Changing a nanobody against an Enterococcus killer protein

Near the end of a helix in the prophage maintenance system killer protein from Enterococcus sits a leucine, its greasy side chain right beside a charged glutamate. This design run set a 121-residue nanobody against that patch. Every structure and outcome here was computed by comparing predicted interfaces, and nothing was measured.

The target, possibly one domain of the full protein: MTIYLTAKDIIRTNAKVISRFSEGETIGVKEAHSLDMTIKQPSQAVFEKELYPTIYDKASILVINLVTKRPFHNGNKRTAFVAKITFLELNGYTTSFSQQEAIHFILDITVIDTPTT

The starting nanobody: QVQLQESGGGLVQAGGSLRLSCAASGRTSSIFVYGWYRQAPGKERELVATIVDDGRTGYADSVRGRFTIARDNAKNTVYLQMNSLNPEDTAVYYCNARVRDGFPFGSEPYWGQGTQVTVSS

Predicted starting complex, target first:
Amino acid sequence: MTIYLTAKDIIRTNAKVISRFSEGETIGVKEAHSLDMTIKQPSQAVFEKELYPTIYDKASILVINLVTKRPFHNGNKRTAFVAKITFLELNGYTTSFSQQEAIHFILDITVIDTPTT
Amino acid sequence: QVQLQESGGGLVQAGGSLRLSCAASGRTSSIFVYGWYRQAPGKERELVATIVDDGRTGYADSVRGRFTIARDNAKNTVYLQMNSLNPEDTAVYYCNARVRDGFPFGSEPYWGQGTQVTVSS
């Protein structure tokens, strides 16, 4: 049985990511319905068969939804990366990233995600 | 630093019960999740059960309904109650703790030495 992230877990993750890497940007939920759908989808089942049966399928749909539905004002991609790692660790899976490697990934995501206007 | 010590393993007949204990010492306030893993001879180590610092639990399908993970925060101890044991549960059982040091991600795992559980038919 899988431990799923709650809205509180992901909201907390967004706040920490912005405070650490994007100081001054607006923290918090932009679209509460999108966040609710994001946290519920990994556990979805049809006729008692899970749509996302493996832990990695679940982690993937969580990340995809955070990135594409963008439920937060800011830091959706960075929040998705950290939420993935947290989800895997809560369910007993080892991540291959060191803390330094994870910091570099998060910094790179910001460069790619920053819009030009 | 965190140190983990398992106890409670042994030999038990099929259908029997055991309770494993994992005593944690050191910087235990930084632990955010405990896990029980097992490794049978010639197999990879597999997750059995997890418990988060807020009380949420998770179980492998092979043990769901038979095993219960619980923690006593006052004693810094995690328990695995194993009921309805069968020979396929025979393995070395390991306690794991993951420590988070204030950064929003990236944790360090700590392992115990393991305790043998043998289930005879």

Residues are numbered sequentially along each chain, with no antibody numbering scheme. The leucine is the target's L90, and the glutamate is E89. At the start, the nanobody's CDR1 and CDR2 loops gathered around L90, CDR2 also lay along the target's N-terminal stretch, and CDR3 reached across E89 to neighbouring helices. At each step a script mutated the best design so far, the incumbent, and the variant was compared with it.

Step one was G106→D in CDR3, where the glycine had only grazed the target's I85 and E89. The variant's predicted affinity roughly matched the incumbent's, and it was not kept. The aspartate formed salt bridges with the target's R12 and K16, but the binder's S107 lost a hydrogen bond to E89 and its F105 left the target's F21. Gains and losses may have cancelled.

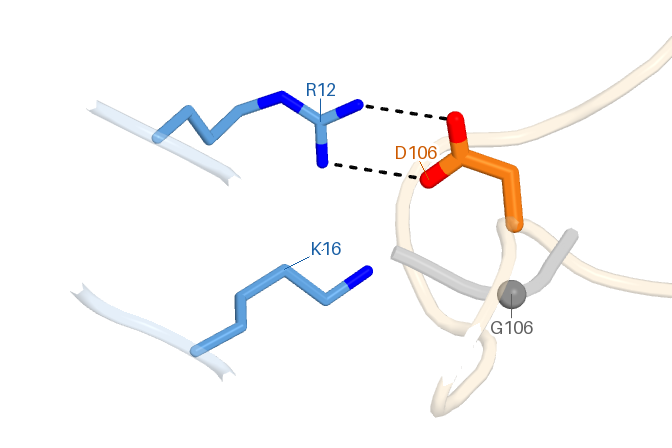
G106→D near the target's R12 and K16, with the old binder laid onto the new pose, the old residue gray, the new one orange and target residues blue. Here and below, any dashes link polar atoms that lie close in one sampled model; the text follows the consensus of the predictions, so the two can differ.

Step two paired R98→Y with D101→H in CDR3. The arginine had lain against the target's E89 in a salt bridge, while the aspartate had no lasting contact. With these mutations, affinity was expected to decrease. The model could not place the variant reliably, so losing the charge pair is only a possible cause.

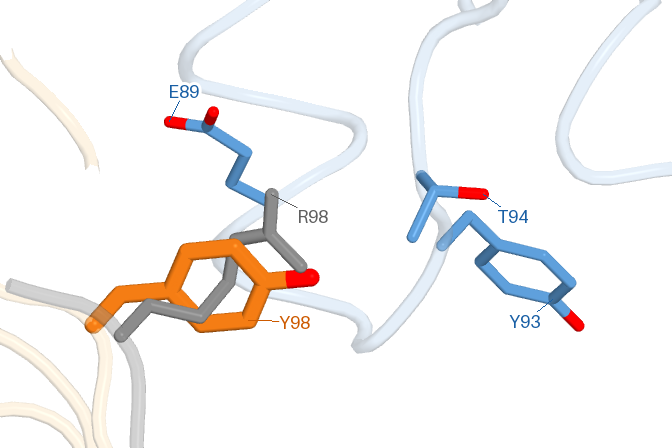
R98→Y with the target's E89, Y93 and T94.

Step three combined R56→Y in CDR2 with R98→Q. The binder's R56 had hydrogen-bonded to the backbone of the target's Y4 and formed a salt bridge with D9, while R98 paired with E89. The predicted grip was far looser than before. No dependable pose emerged, perhaps because both acidic target residues had lost their positive partners at once.

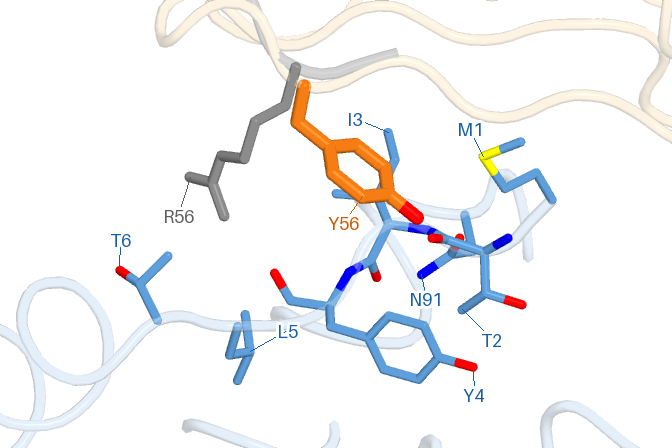
R56→Y, laid onto the earlier pose, beside the target's M1 through T6 and N91.

Step four made R98→H, again at the partner of the target's E89, and F103→L, where the CDR3 ring had rested on the target's R20, Q99 and I103. Predicted affinity was about level, so the incumbent stayed. The histidine touched E89 without a salt bridge, and the leucine kept only Q99. The binder's P104 picked up R20, and its F105 gained a backbone hydrogen bond to Q99. The salt bridge at 98 thus seemed dispensable, at least alongside these adjustments.

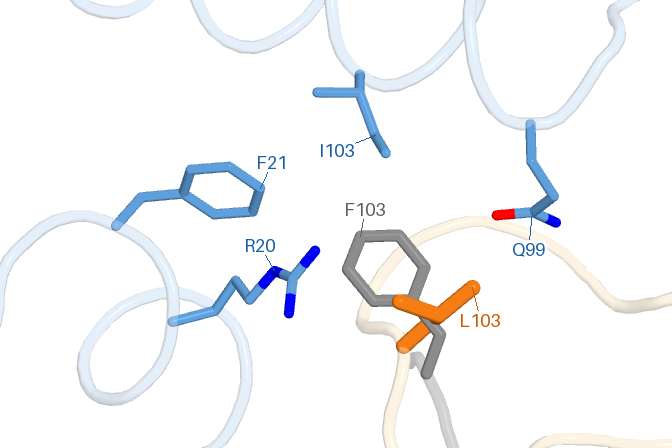
F103→L with the target's R20, F21, Q99 and I103.

Step five was G58→L, at a CDR2 glycine that brushed the target's M1 and I3. With this mutation, affinity was expected to stay put, and the incumbent remained. The leucine nestled against M1, I3 and N91, but the binder's Y59 lost its backbone hydrogen bond to M1, and its F105 left the target's F21. Those losses probably offset the added packing.

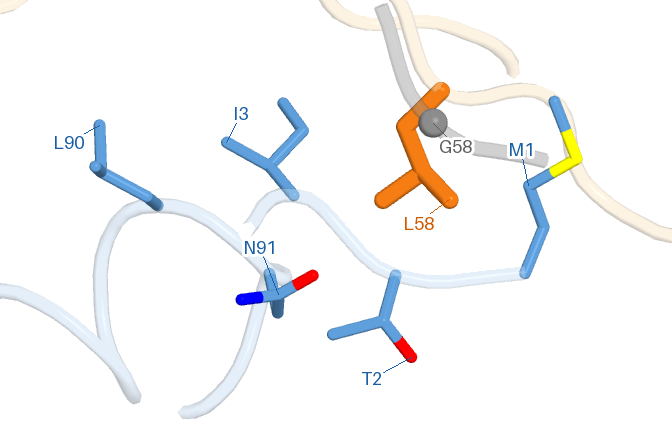
G58→L among the target's M1, T2, I3, L90 and N91.

Step six brought V52→I and G106→Q. The CDR2 valine had sat against the target's I3 and L90, and the glycine had skimmed I85 and E89. The modelled grip was tighter, and this variant became the incumbent. The isoleucine kept the same partners, and the glutamine just reached the target's F97. The binder's F32 gained E89, while its F105 traded the target's F21 for F81 and F97. A fuller hydrophobic fit is plausible, though this step could not divide the credit.

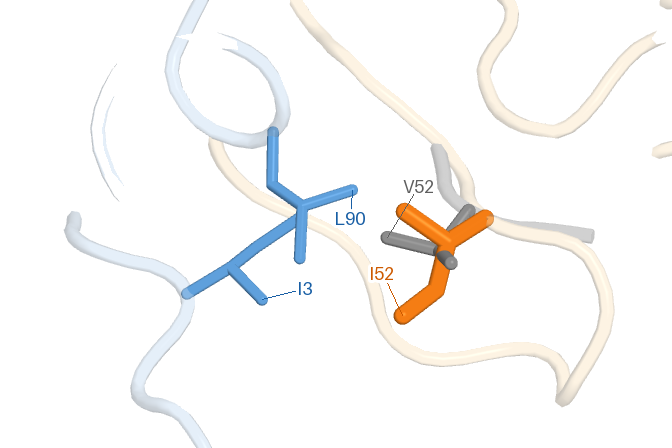
V52→I beside the target's I3 and L90.

Step seven was Y59→S, at a CDR2 residue whose backbone hydrogen-bonded to that of the target's M1. Predicted affinity increased, and the serine was carried forward. The bond survived, as main-chain bonds can when a side chain changes, and the binder's R56 now also leaned on the target's I3. Removing the ring may have let the loop settle closer.

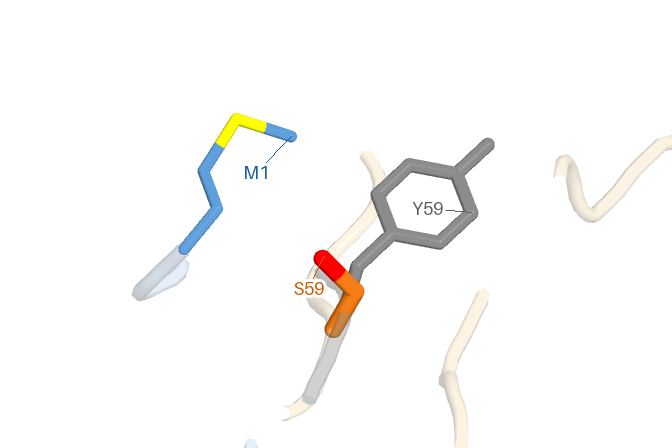
Y59→S next to the target's M1.

Step eight joined I52→F, at the contact with the target's I3 and L90, to R98→K, at the salt bridge with E89. With this pair, affinity was expected to fall sharply. The model found no convincing placement. A rigid ring might have crowded the hydrophobic contact, or lysine might have replaced arginine poorly despite keeping the charge.

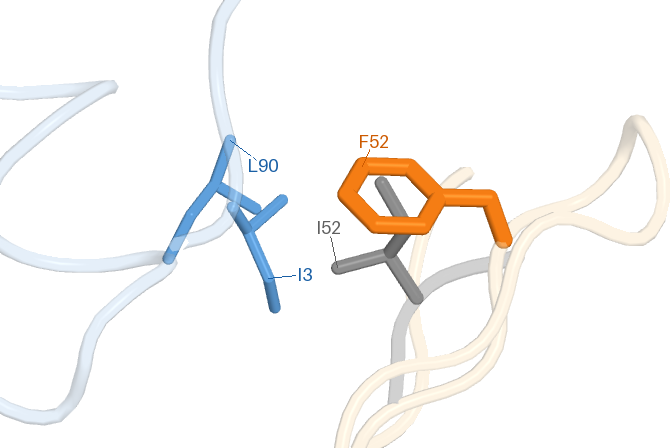
I52→F with the target's I3 and L90.

Step nine made two reversions, S59→Y and Q106→G. The serine had held the backbone bond to the target's M1, and the glutamine by now had no consistent partner. The predicted grip was much looser. The M1 bond persisted, the glycine again grazed I85 and E89, and the binder's F105 gained the target's I106, none of which explains the drop. Of the earlier mutations only V52→I remained, and it appeared insufficient by itself.

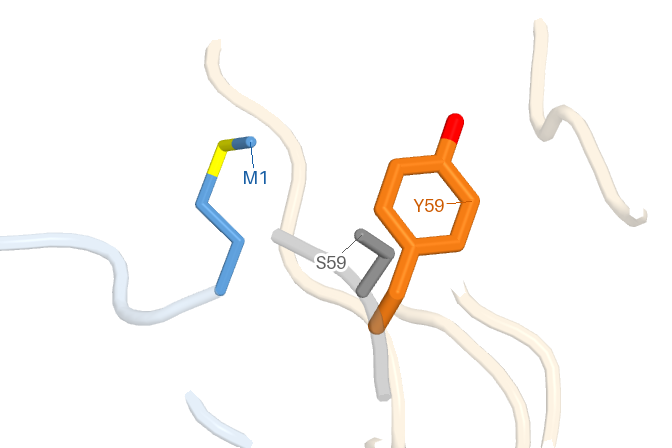
S59→Y next to the target's M1.

Step ten made I52→M and T57→M in CDR2. The isoleucine had contacted the target's I3 and L90, while the threonine lightly touched M1 and I3. Predicted affinity decreased. Both methionines kept those partners, but the binder's Y37 and T50 lost hydrogen bonds to the backbone of the target's G92 and L90. Its R100 also came near the target's R12, a like charge. The longer side chains may have nudged the nanobody out of alignment, despite some new packing elsewhere.

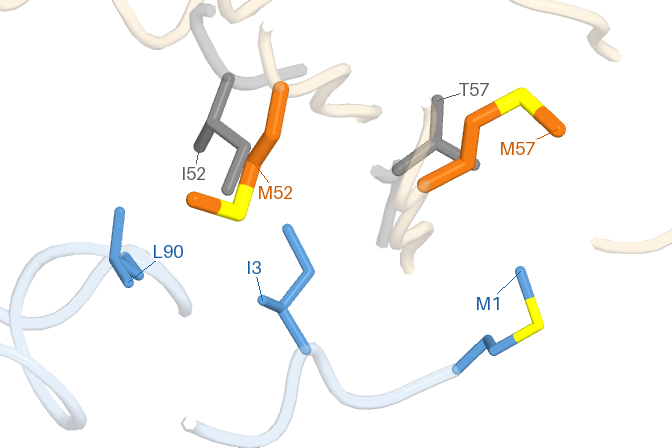
I52→M and T57→M with the target's M1, I3 and L90.

Step eleven was R56→H alone, replacing the arginine that touched the target's I3, bonded to the Y4 backbone and paired with D9. With this mutation, affinity was expected to drop steeply. The variant's placement was uncertain. Histidine is shorter and mostly neutral, so it probably could not do all of the arginine's jobs.

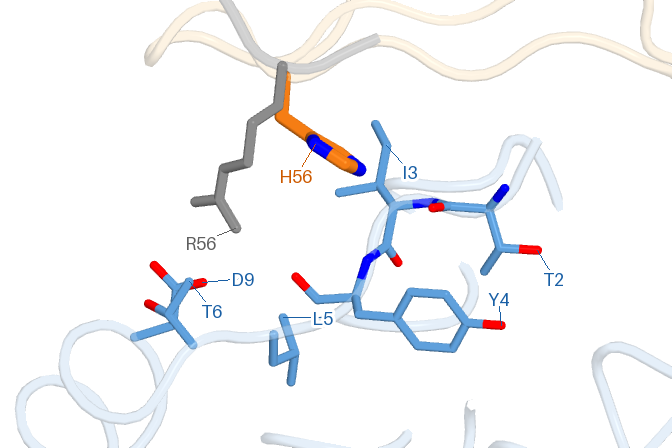
R56→H, laid onto the earlier pose, near the target's T2 through T6 and D9.

Step twelve was V33→L, at a CDR1 valine resting on the target's L90. The computed grip was far looser. The leucine still met L90, but the binder's I52 and R56 both came away from the target's I3, and its F32 left E89. One extra carbon and a different branch point may have been enough to prop the interface open.

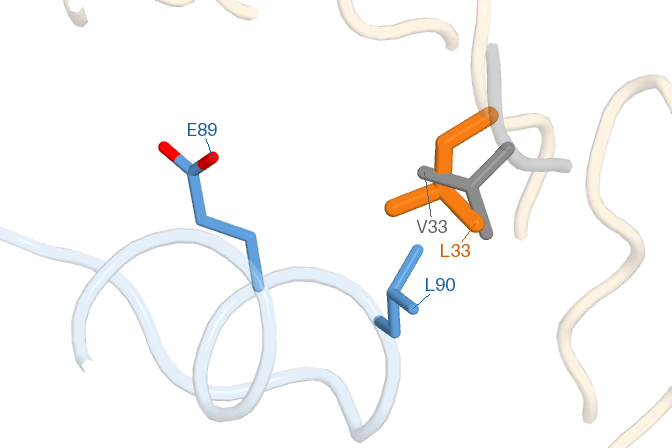
V33→L beside the target's E89 and L90.

Step thirteen combined F32→K in CDR1 with F103→W. The first ring had covered the target's E89 and L90, and the second now lay on F21. Predicted affinity decreased greatly. The tryptophan spread over the target's K16, V17, R20 and F21 and made a backbone hydrogen bond to R20, but the lysine found no lasting partner. The binder's T50 lost its bond to L90, and its R98 and S107 lost theirs to E89. Extra contact at the edge apparently could not repay disruption at the centre.

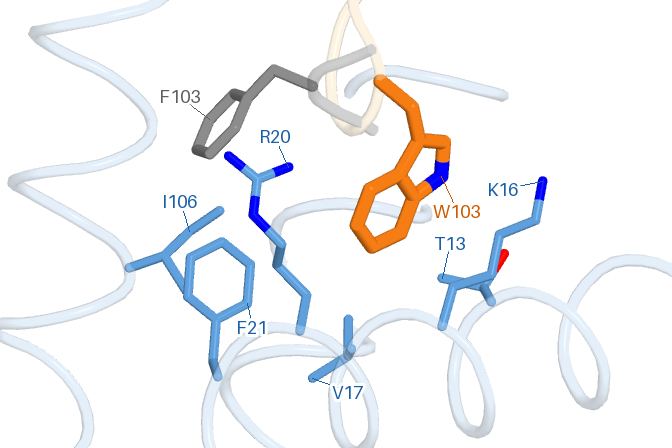
F103→W among the target's T13, K16, V17, R20, F21 and I106.

Step fourteen was R56→L, again replacing the link to the target's I3, Y4 and D9. With leucine there, affinity was expected to fall a long way. The nanobody shifted, the leucine lay against D9 and L90, and the binder's F32 and V33 slipped off L90. Leucine offers neither charge nor side-chain hydrogen bonds, which supports reading the arginine as a polar anchor.

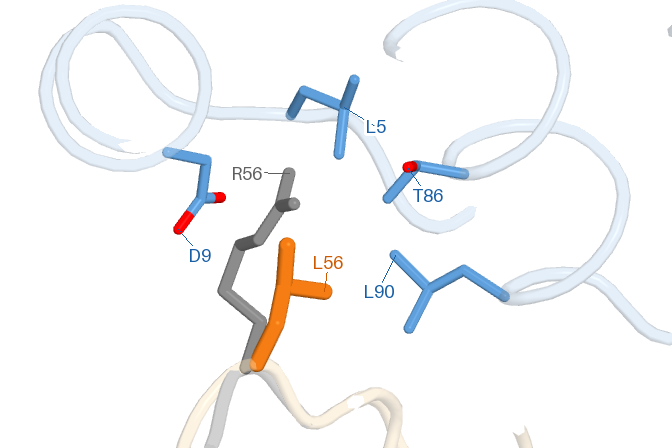
R56→L with the target's L5, D9, T86 and L90, the old binder laid onto the new pose.

Step fifteen made F32→L and F103→M, at the rings touching the target's E89 and L90 and its F21, respectively. The predicted grip was tighter, and both mutations entered the incumbent. The leucine kept L90 but gave up E89, and the methionine stayed on F21. Slimmer, more adaptable hydrophobic side chains may have fitted better, though neither was tried alone and the contacts offer little explanation.

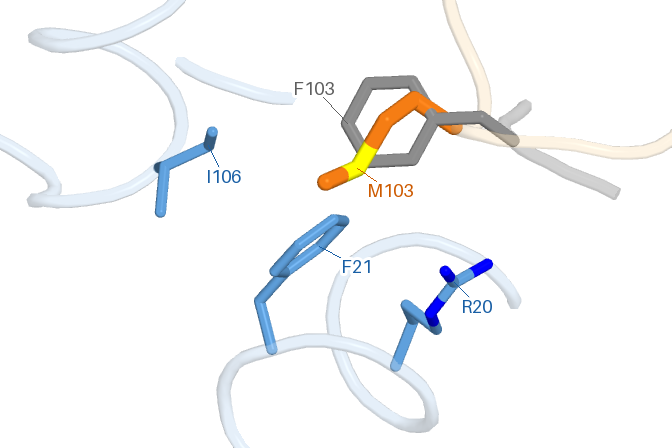
F103→M near the target's R20, F21 and I106.

Step sixteen was S107→Q, at the CDR3 serine that hydrogen-bonded to the target's E89. Predicted affinity fell far below the incumbent's. The glutamine held no regular contact and the pose moved, costing the binder's R98 its salt bridge to E89 and its P104 the contact with the target's V82. Glutamine can donate hydrogen bonds too, but was probably too long for this spot.

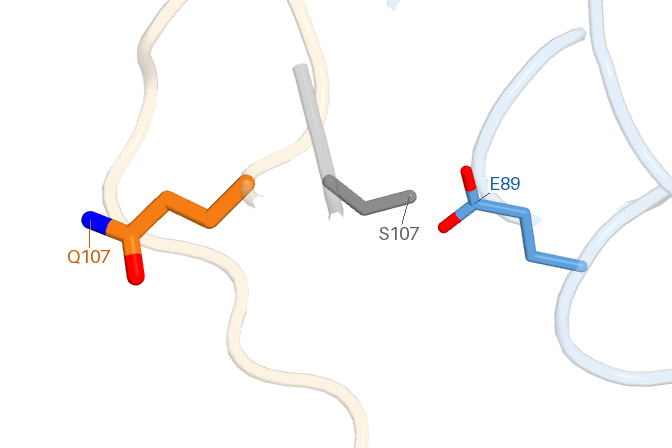
S107→Q beside the target's E89.

Step seventeen paired V33→L with R100→Y. The valine had rested on the target's L90, and the CDR3 arginine by now had a hydrogen bond to T86 and a salt bridge with E89. With both changed, affinity was expected to decrease sharply. The nanobody adopted another pose, with the leucine on T86 and E89 and the tyrosine on V17 and V82. Since V33→L had already fared badly alone, the tyrosine's share is unclear.

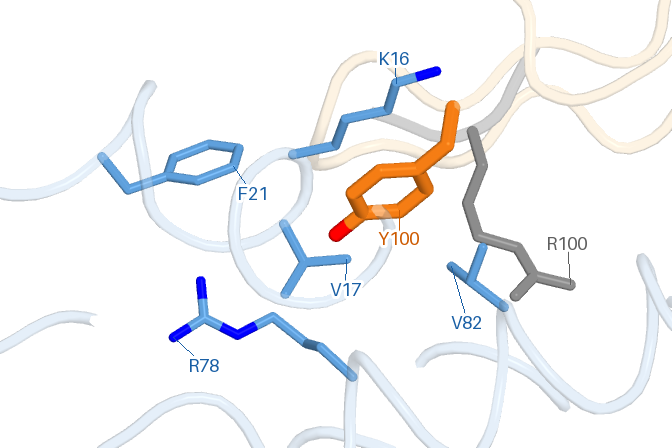
R100→Y with the target's K16, V17, F21, R78 and V82, the old binder laid onto the new pose.

Step eighteen was P104→T, at a CDR3 proline lying against the target's F21 and V82. The modelled grip was looser. The threonine touched the target's I85 and hydrogen-bonded to Q99, but the binder's L32 left L90, its R100 lost the bond to T86, and its R98 moved toward G92. Proline restricts the backbone, and may have held the loop in a useful shape.

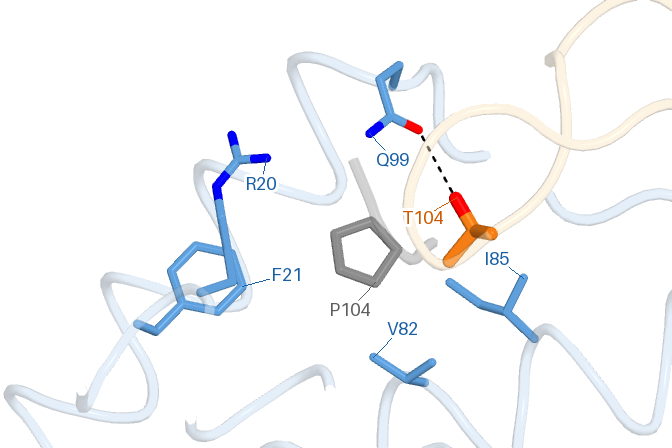
P104→T among the target's R20, F21, V82, I85 and Q99.

Step nineteen combined L32→P, at a contact with the target's L90, and R56→L, at the link to I3, Y4 and D9. Predicted affinity decreased greatly. The nanobody docked differently, with the proline making no stable contact and the new leucine against D9, T86 and L90. Losing the arginine had been costly alone, so the proline's effect could not be separated.

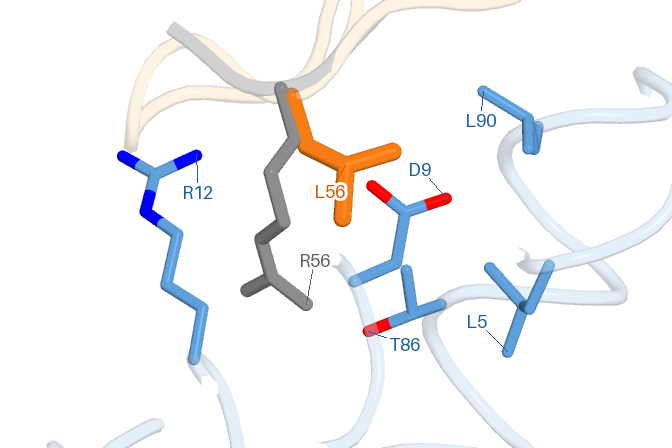
R56→L with the target's L5, D9, R12, T86 and L90, the old binder laid onto the new pose.

The best design overall came from step fifteen and carried F32→L, V52→I, Y59→S, F103→M and G106→Q. Its interface was modelled with confidence, and its predicted binding was far better than the starting nanobody's.

Its sequence: QVQLQESGGGLVQAGGSLRLSCAASGRTSSILVYGWYRQAPGKERELVATIIDDGRTGSADSVRGRFTIARDNAKNTVYLQMNSLNPEDTAVYYCNARVRDGMPFQSEPYWGQGTQVTVSS

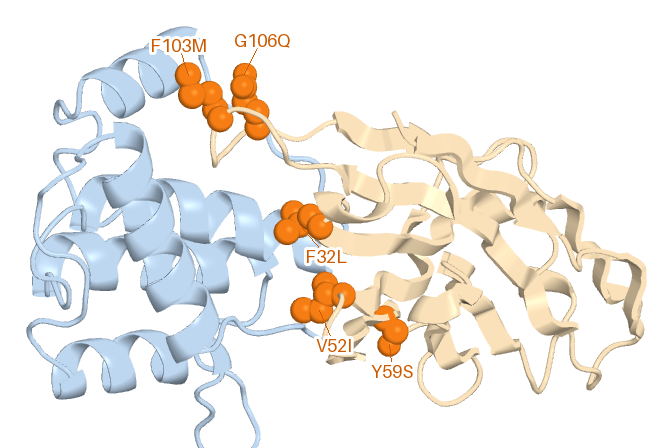
The final complex, with the target pale blue, the binder pale orange and side chains that differ from the start as orange spheres.

The predictions favored surrounding the target's L90 with modest hydrophobic side chains: leucine at binder position 32, valine at 33 and isoleucine at 52, which also reached the target's I3. They favored arginine at 56, tying together the target's I3, Y4 and D9, and serine over tyrosine at 59. Nearby, the binder's Y37 and T50 hydrogen-bonded to the target's backbone.

In CDR3, the favored design met the target's E89 with a small serine at 107 and arginines at 98 and 100, although histidine at 98 was tolerated in one pairing. The binder's M103 and P104 covered the target's F21, and its F105 sat among the target's F81, F97, A102 and F105. Glutamine at 106 stayed without a clear contact role.

The predictions argued against replacing the binder's R56 or P104, lengthening its V33 or S107, and, less certainly, going beyond isoleucine at 52. Above all, they favored keeping the fit around the target's L90 and E89 over adding contacts at the rim.